Student: The target is a D-alanyl-D-alanine carboxypeptidase from Idiomarinaceae, and the site is a largely helical patch toward its C-terminus.

The target's sequence is: MGKEEKPLSQDRLKQAIAAINAEQLIGATSDHVVVVSTADSEKVKLQPLVVEAYTNMREAALRAGFELQIASGFRDFQRQQAIWTKKLAASNESERALEKILHWSALPGTSRHHWGTEFDFFDAHGFSSQEGTEKKLQLVANEYEPGGPCYKLYQWLQDHAGQFGFYWPYKGRGNGVAAEPWHLSYAPLASHYQALWQQPESVIYLGEFLRAQNLLGLPLVASRLQNIIQRYSLQVETPPVEATK

The starting minibinder, 65 residues long, is: MRRRRNIFADKDFARDYTELQELLQELQERDESGLGVDPEQYEDVFDLIIRLAESIREREEEEAR

The two are predicted to dock like this:
Amino acid sequence: MGKEEKPLSQDRLKQAIAAINAEQLIGATSDHVVVVSTADSEKVKLQPLVVEAYTNMREAALRAGFELQIASGFRDFQRQQAIWTKKLAASNESERALEKILHWSALPGTSRHHWGTEFDFFDAHGFSSQEGTEKKLQLVANEYEPGGPCYKLYQWLQDHAGQFGFYWPYKGRGNGVAAEPWHLSYAPLASHYQALWQQPESVIYLGEFLRAQNLLGLPLVASRLQNIIQRYSLQVETPPVEATK
Amino acid sequence: MRRRRNIFADKDFARDYTELQELLQELQERDESGLGVDPEQYEDVFDLIIRLAESIREREEEEAR
């Protein structure tokens, strides 16, 4: 009870908000993240306040019988660019190919994972080696639907994630961005990063950085840049009030 | 986050940013019409982005003094 509703210090939250900048927004730095010690990989990183909230939620999930784990946390621009390049290079760099990629993947620089406030979760019990080693996490919707290995954890999180500050920013709004049932966001910090996309500085810095990094498909991206930001960064779910406390 | 005074009070910035928005819209409309991306419009967009980014950095340096 107290652990699940324990608020983070207002001073530490105010300091984290005051430290938010454009380099963090677009993934040009990793200064704001630390390794999550309870994750299975040293590559999983989140902001310190998010690690604390996740740890409390993981402890509550364990008491409820779930082994909550993180498949992916912070990604810098270069990592997102590598994902982007691989997907786009496997296609003909057409408008149709771009739209299919954007359905599931953020344009480098606009990924919420750059902020260190986001992670993709799974239930480690659903991928136990007791049934052999053939089942591997793919982060696909059917893993989080009835009968899937993460469905019961997903249901538990629908009832409990909010008290730890977490919510789902992508529930499938019909705007070309898919639902991501694995993707949780720490609202007390993420809302401030999200608000930066309404400032002219953000799109200007993004455009400059995309050009400097030689993004594959940049001409097609440029012709859709405002639309991409609107769909992927601005038209996301509003966090419930419980998650903002 | 370092919050700046209203950058649109700088009339040169406001004009250039309005131009950027118009160029981005024109680029989008041409591509949506099936005519593709005009290379010259594409370069004009990024030339303006670079100038605007430099203007922002200059203001940030002045305010940090």

How do they fit together?

Tutor: All structures and outcomes here are computed predictions, not measurements, and real binding may differ. The binder lays two helices across the target's nonpolar Pro200, Ile204, Leu218, Pro219 and Ala222, and also reaches polar target residues such as Glu208, Arg211, Ser223, Arg224 and Gln226. Each variant is compared with the reference, the best design so far, which is initially the starting binder.

Student: What does p.Gln21Asp + p.Asp31Gln + p.Tyr42Glu + p.Phe46Leu do to the binder?

Tutor: It is expected to hurt greatly. In the reference, binder Tyr42 and Phe46 on helix 2 both cover target Leu218 and Ala222. The variant has no reliable placement. Adding charge and removing rings over nonpolar surface may be costly, but the helix 1 substitutions could contribute too.

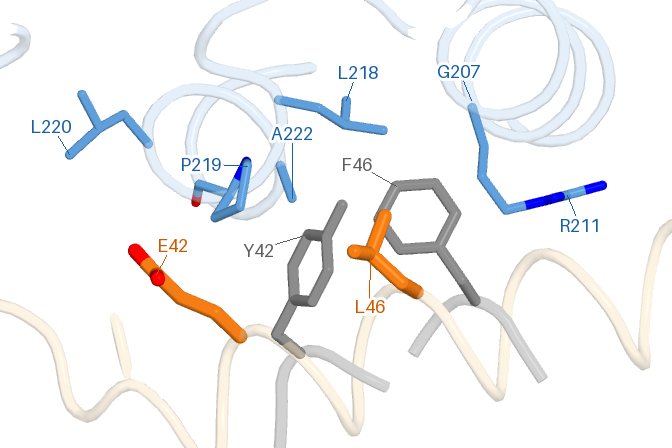
Substitutions p.Tyr42Glu + p.Phe46Leu near target Leu218, Pro219 and Ala222, with old side chains gray, new ones orange and target residues blue. The close-ups each come from a single predicted structure, whose polar contacts are dashed; some don't hold up in repeat predictions, and the text doesn't count them.

Student: And p.Arg2Lys + p.Ile7Leu + p.Glu19Ala + p.Tyr42Ile?

Tutor: This variant is predicted to bind more weakly. Binder Ile42 keeps target Pro219 but loses the tyrosine's reach to Leu218 and Ala222, and binder Asp31 loses its hydrogen bond to target Ser223. These losses may outweigh the new fit of binder Leu7 against target Glu201. Positions 2 and 19 make no lasting contact.

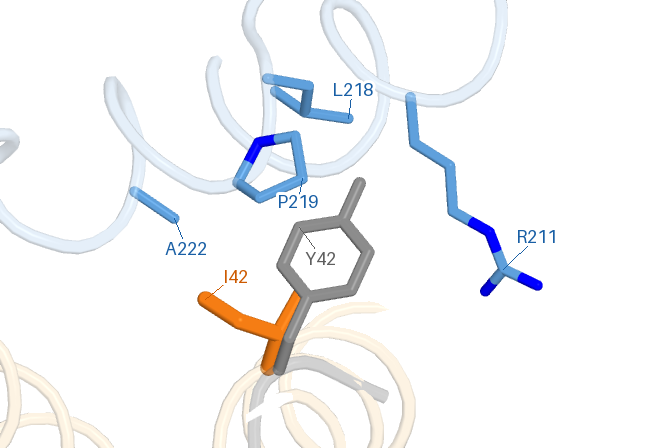
Substitution p.Tyr42Ile beside target Leu218, Pro219 and Ala222.

Student: What about p.Arg3Glu + p.Phe46His + p.Ala53Glu + p.Ile56Lys?

Tutor: The predicted effect is strongly negative, and the binder's position becomes uncertain. Binder Ala53 rests against target Glu208, so a glutamate there might be repelled. Histidine and lysine also bring polarity where binder Phe46 and Ile56 cover target Leu218 and Ile204, respectively.

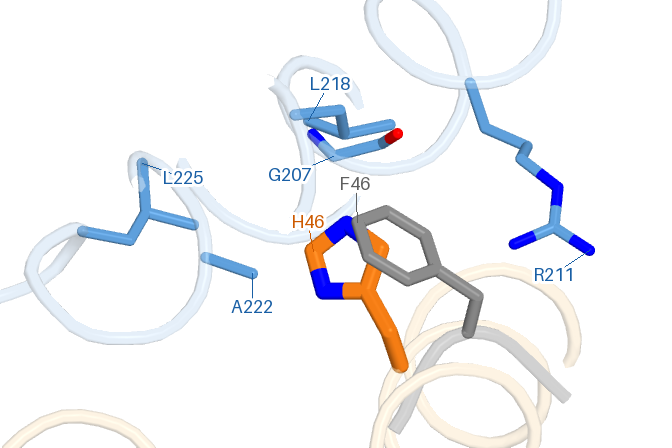
Substitution p.Phe46His, overlaid on the reference pose, near target Gly207, Arg211 and Leu218.

Student: How does p.Leu20Ile + p.Leu24Phe + p.Leu27Met + p.Glu43Arg fare?

Tutor: It is far inferior by the score, with no dependable docking. Binder Glu43 forms a salt bridge with target Arg211, which an arginine could repel. Three nonpolar side chains on helix 1 change shape at the same time, so the cause stays open.

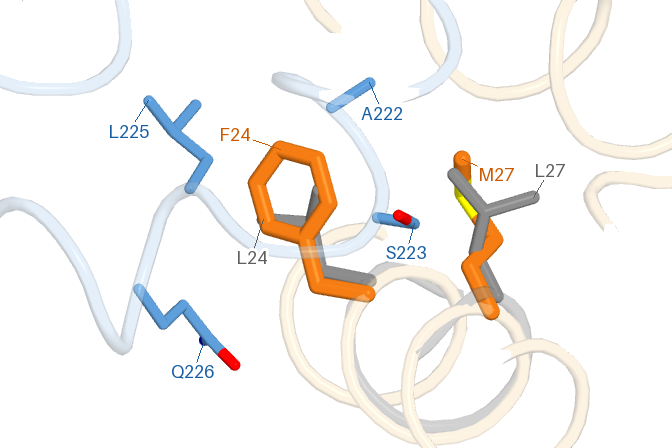
Substitutions p.Leu24Phe + p.Leu27Met, overlaid on the reference pose, near target Ala222, Ser223 and Gln226.

Student: What happens with p.Tyr42Ile + p.Ala53Gly + p.Glu60Ala?

Tutor: Much weaker binding is predicted, and no clear arrangement emerges. All three substitutions shrink helix 2 side chains, including those meeting target Leu218 and Glu208. Glycine may also loosen the helix, since its flexible backbone is costly to order.

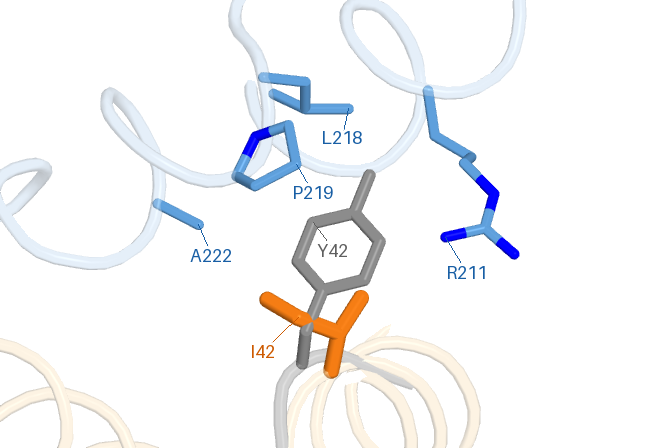
Substitution p.Tyr42Ile, overlaid on the reference pose, near target Leu218 and Pro219.

Student: And p.Met1Phe + p.Gln21Glu + p.Tyr42Met + p.Arg57Met?

Tutor: That set is expected to hurt badly. The complex is too uncertain to read new contacts, but methionine cannot reproduce the salt bridge from binder Arg57 to target Glu208. Losing the ring over target Pro219 may also matter.

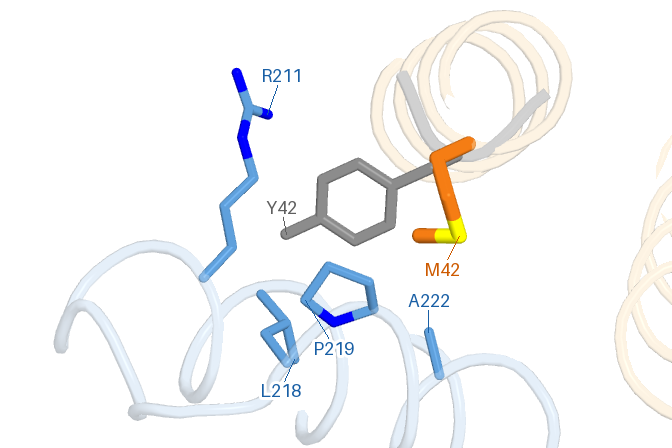
Substitution p.Tyr42Met beside target Leu218, Pro219 and Ala222.

Student: What comes of p.Tyr17Phe + p.Thr18Ser + p.Asp47Gln + p.Ile56Ala?

Tutor: By the score it is far inferior, and it lacks a trustworthy placement. In the reference, binder Tyr17 and Ile56 both lean on target Ile204, while positions 18 and 47 have no stable partner. The missing tyrosine hydroxyl and the short alanine are therefore the likelier causes.

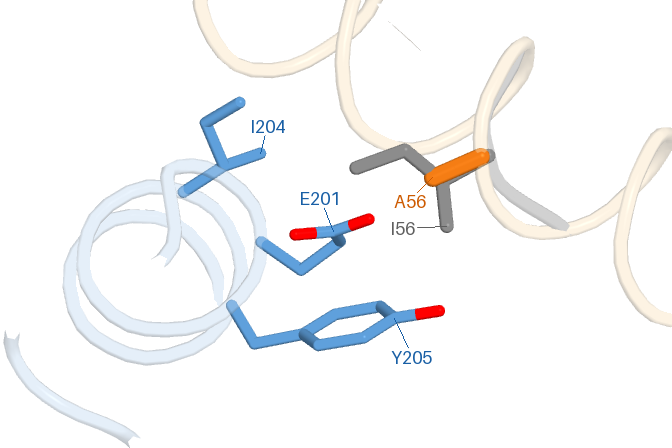
Substitution p.Ile56Ala, overlaid on the reference pose, near target Glu201, Ile204 and Tyr205.

Student: How about p.Gln21Phe + p.Arg57Asn + p.Glu60Lys?

Tutor: It is predicted to bind much more weakly. Binder Phe21 lies against target Gln226 but cannot keep glutamine's hydrogen bond. The short, neutral Asn57 gives up the salt bridge to target Glu208, and position 60 loses a glancing contact with target Tyr205. The added packing apparently does not repay the lost polar interactions.

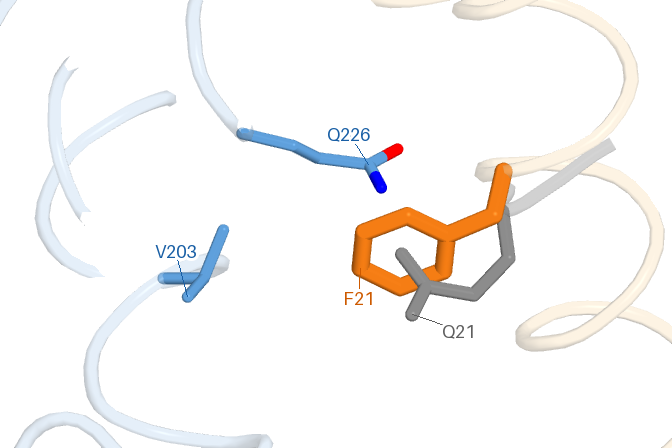
Substitution p.Gln21Phe near target Val203 and Gln226.

Student: What does p.Ile7Leu + p.Gln21Met + p.Tyr42Ile + p.Asp44Arg do?

Tutor: The predicted effect is positive, and all four substitutions enter the new reference. Binder Leu7, in the N-terminal loop, settles against target Glu201, which isoleucine only grazes. Yet binder Met21 merely brushes target Gln226, binder Ile42 keeps only target Pro219, and Arg44 finds no steady partner. The hydrogen bond to target Ser223 and the salt bridge to target Arg211 also disappear, so the contacts do not explain the gain. Nor can p.Ile7Leu + p.Tyr42Ile take the credit, since that pair also occurs in an inferior variant.

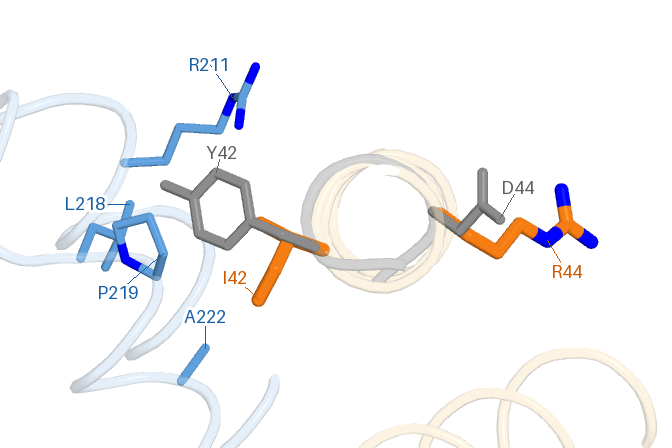
Substitutions p.Tyr42Ile + p.Asp44Arg with target Arg211, Leu218 and Pro219.

Student: And p.Leu27Gln + p.Arg57His + p.Glu60Asp?

Tutor: This is expected to hurt. Binder Gln27 still meets target Ser223, and Asp60 preserves the reference's hydrogen bond to target Tyr205. Binder His57 touches that tyrosine too, but holds target Glu208 by a hydrogen bond in place of a salt bridge. Losing the charge pair may outweigh the extra packing gained by binder Val37 and Ile42.

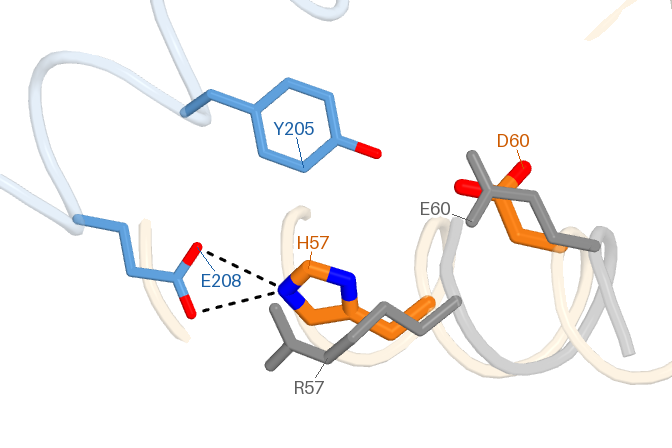
Substitutions p.Arg57His + p.Glu60Asp beside target Tyr205 and Glu208.

Student: What about p.Tyr17Ile + p.Leu20Asn + p.Leu24Pro + p.Gln28Phe?

Tutor: A large negative effect is predicted, with the docking unresolved. Proline lacks a backbone NH and probably distorts helix 1 where binder Leu24 meets target Gln226. The variant also removes the Tyr17 ring that covers target Pro200 and Ile204.

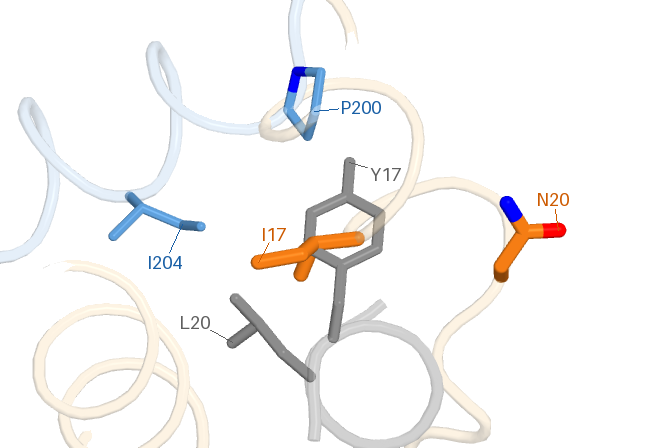
Substitutions p.Tyr17Ile + p.Leu20Asn, overlaid on the reference pose, near target Pro200 and Ile204.

Student: How does p.Leu7Ile + p.Tyr17Phe + p.Glu19Phe compare?

Tutor: It is far inferior by the score and cannot be placed reliably. It alters the binder's contacts with target Glu201, Pro200 and Ile204, and puts a nonpolar ring at a position outside the interface. Both variants carrying p.Tyr17Phe fare poorly, suggesting that the hydroxyl matters, though neither isolates it.

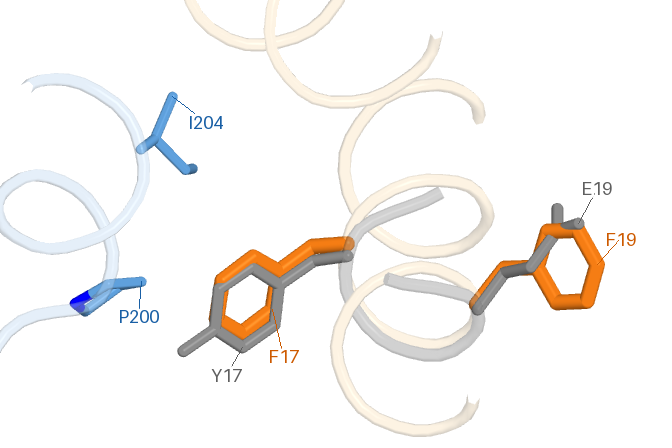
Substitutions p.Tyr17Phe + p.Glu19Phe with target Pro200 and Ile204.

Student: And p.Leu7Ile + p.Leu20Trp + p.Met21Leu + p.Arg57Ile?

Tutor: Binding is predicted to be much weaker, with no settled geometry. Isoleucine at binder position 57 cannot pair with target Glu208. Binder Leu20 only skims target Ile204, and a bulky tryptophan might crowd that space.

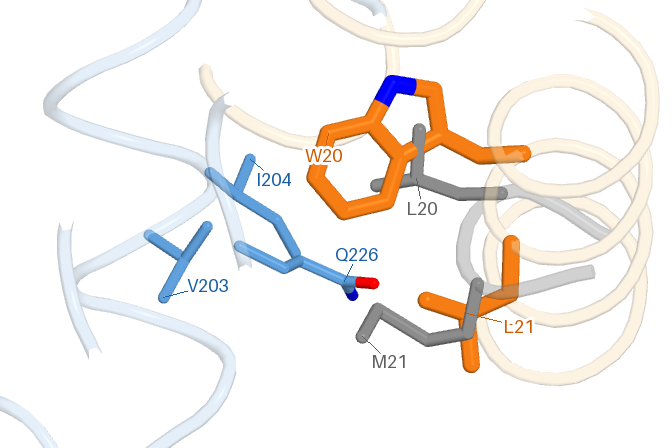
Substitutions p.Leu20Trp + p.Met21Leu near target Val203, Ile204 and Gln226.

Student: What is the effect of p.Phe8Arg + p.Met21Leu + p.Glu60Arg?

Tutor: It is expected to hurt a great deal. Binder Phe8 sits against target Pro200, a contact arginine loses. Position 60 trades its hydrogen bond to target Tyr205 for a salt bridge with target Glu23, while position 21 remains marginal. The new charge pair seemingly cannot make up for the lost contacts.

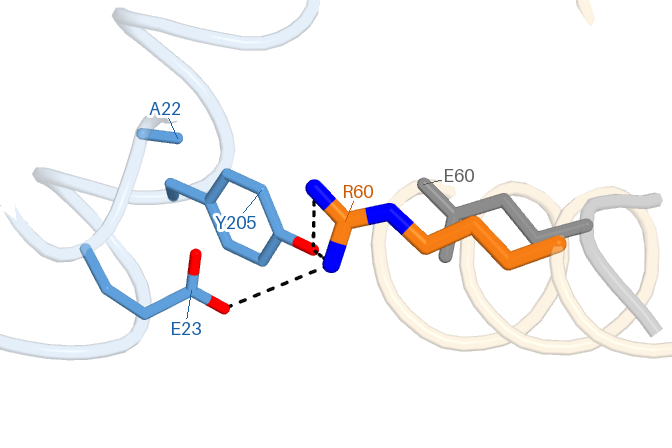
Substitution p.Glu60Arg near target Ala22, Glu23 and Tyr205.

Student: How about p.Leu27Lys + p.Phe46Asn + p.Arg57Lys?

Tutor: Its predicted effect is strongly negative, and no convincing complex forms. Binder Phe46 spans target Gly207, Arg211, Leu218 and Ala222, a surface that small, polar asparagine is unlikely to cover. Leucine and histidine here also accompany large losses, though always alongside other substitutions.

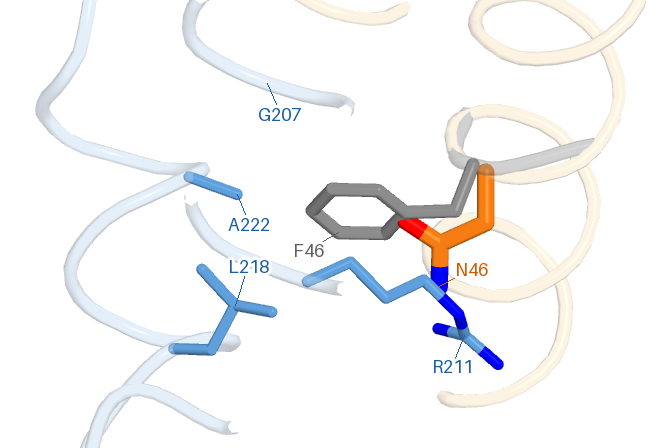
Substitution p.Phe46Asn, overlaid on the reference pose, near target Gly207, Arg211, Leu218 and Ala222.

Student: What happens with p.Leu24Phe + p.Asp31Asn + p.Ile50Glu?

Tutor: This variant is predicted to bind more tightly and becomes the reference. Binder Phe24 keeps leucine's contact with target Gln226 and extends to the target's nonpolar Val203 and Leu225. Binder Asn31 exchanges a salt bridge with target Arg224 for hydrogen bonds to that arginine and to target Ser223, including its backbone. Being neutral, it may also sit more comfortably near target Glu95. Position 50 stays outside the interface. Both helix 1 substitutions plausibly contribute, but neither is isolated, and the earlier large loss with p.Leu24Phe shows that its company matters.

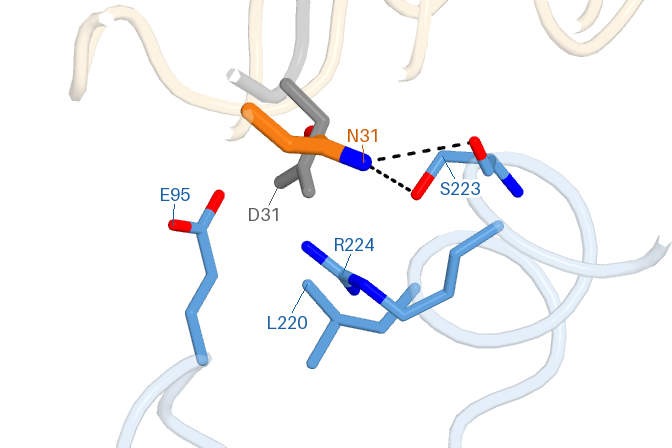
Substitution p.Asp31Asn among target Glu95, Ser223 and Arg224.

Student: And p.Arg5Lys + p.Gln25Ala + p.Glu60Gln?

Tutor: The predicted effect is about neutral, so the reference stays. None of these binder positions holds a steady target contact in either the current reference or the variant, which fits that result.

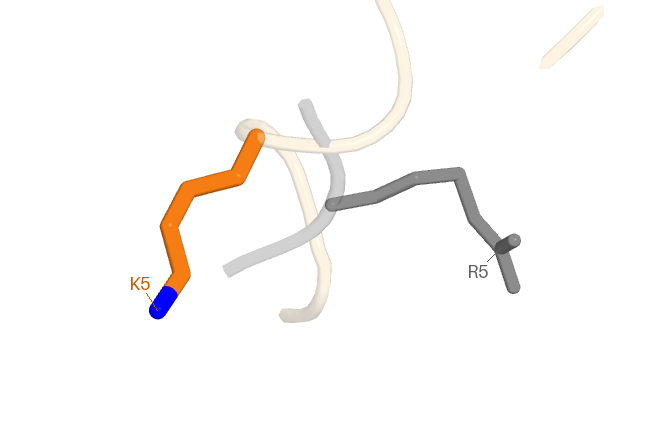
Substitution p.Arg5Lys, with no target residue close enough to draw.

Student: Which design is best overall?

Tutor: The one carrying p.Ile7Leu + p.Gln21Met + p.Leu24Phe + p.Asp31Asn + p.Tyr42Ile + p.Asp44Arg + p.Ile50Glu. It is far superior to the start by the score, and its interface is predicted with confidence.

Its sequence is: MRRRRNLFADKDFARDYTELMELFQELQERNESGLGVDPEQIERVFDLIERLAESIREREEEEAR

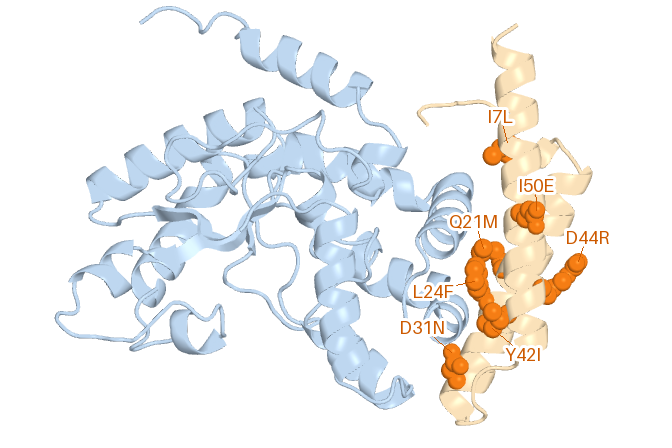
The whole final complex, with the target pale blue, the binder pale orange and side chains that differ from the start as orange spheres.

Student: So what does this target want from a binder?

Tutor: The predictions favor a broad nonpolar face. Binder Phe13, Tyr17, Ile49, Leu52 and Ile56 surround target Ile204, while binder Leu7 and Phe8 cover target Glu201 and Pro200. Aromatic rings appear to suit position 46, over target Leu218 and Ala222, and position 24, against target Val203 and Leu225. Position 42 can be isoleucine in a suitable background, joining binder Val37 at target Pro219.

Around that face, they favor matched polar partners: arginine at 57 for target Glu208, and asparagine at 31 for target Ser223 and Arg224. Binder positions 5, 25 and 60 appear to tolerate mild changes.

Because the substitutions come in groups, each preference is an inference. With that caution, the predictions argue against shrinking or polarizing binder Phe8, Tyr17, Phe46 or Ile56, replacing Arg57, and putting proline or glycine inside the helices.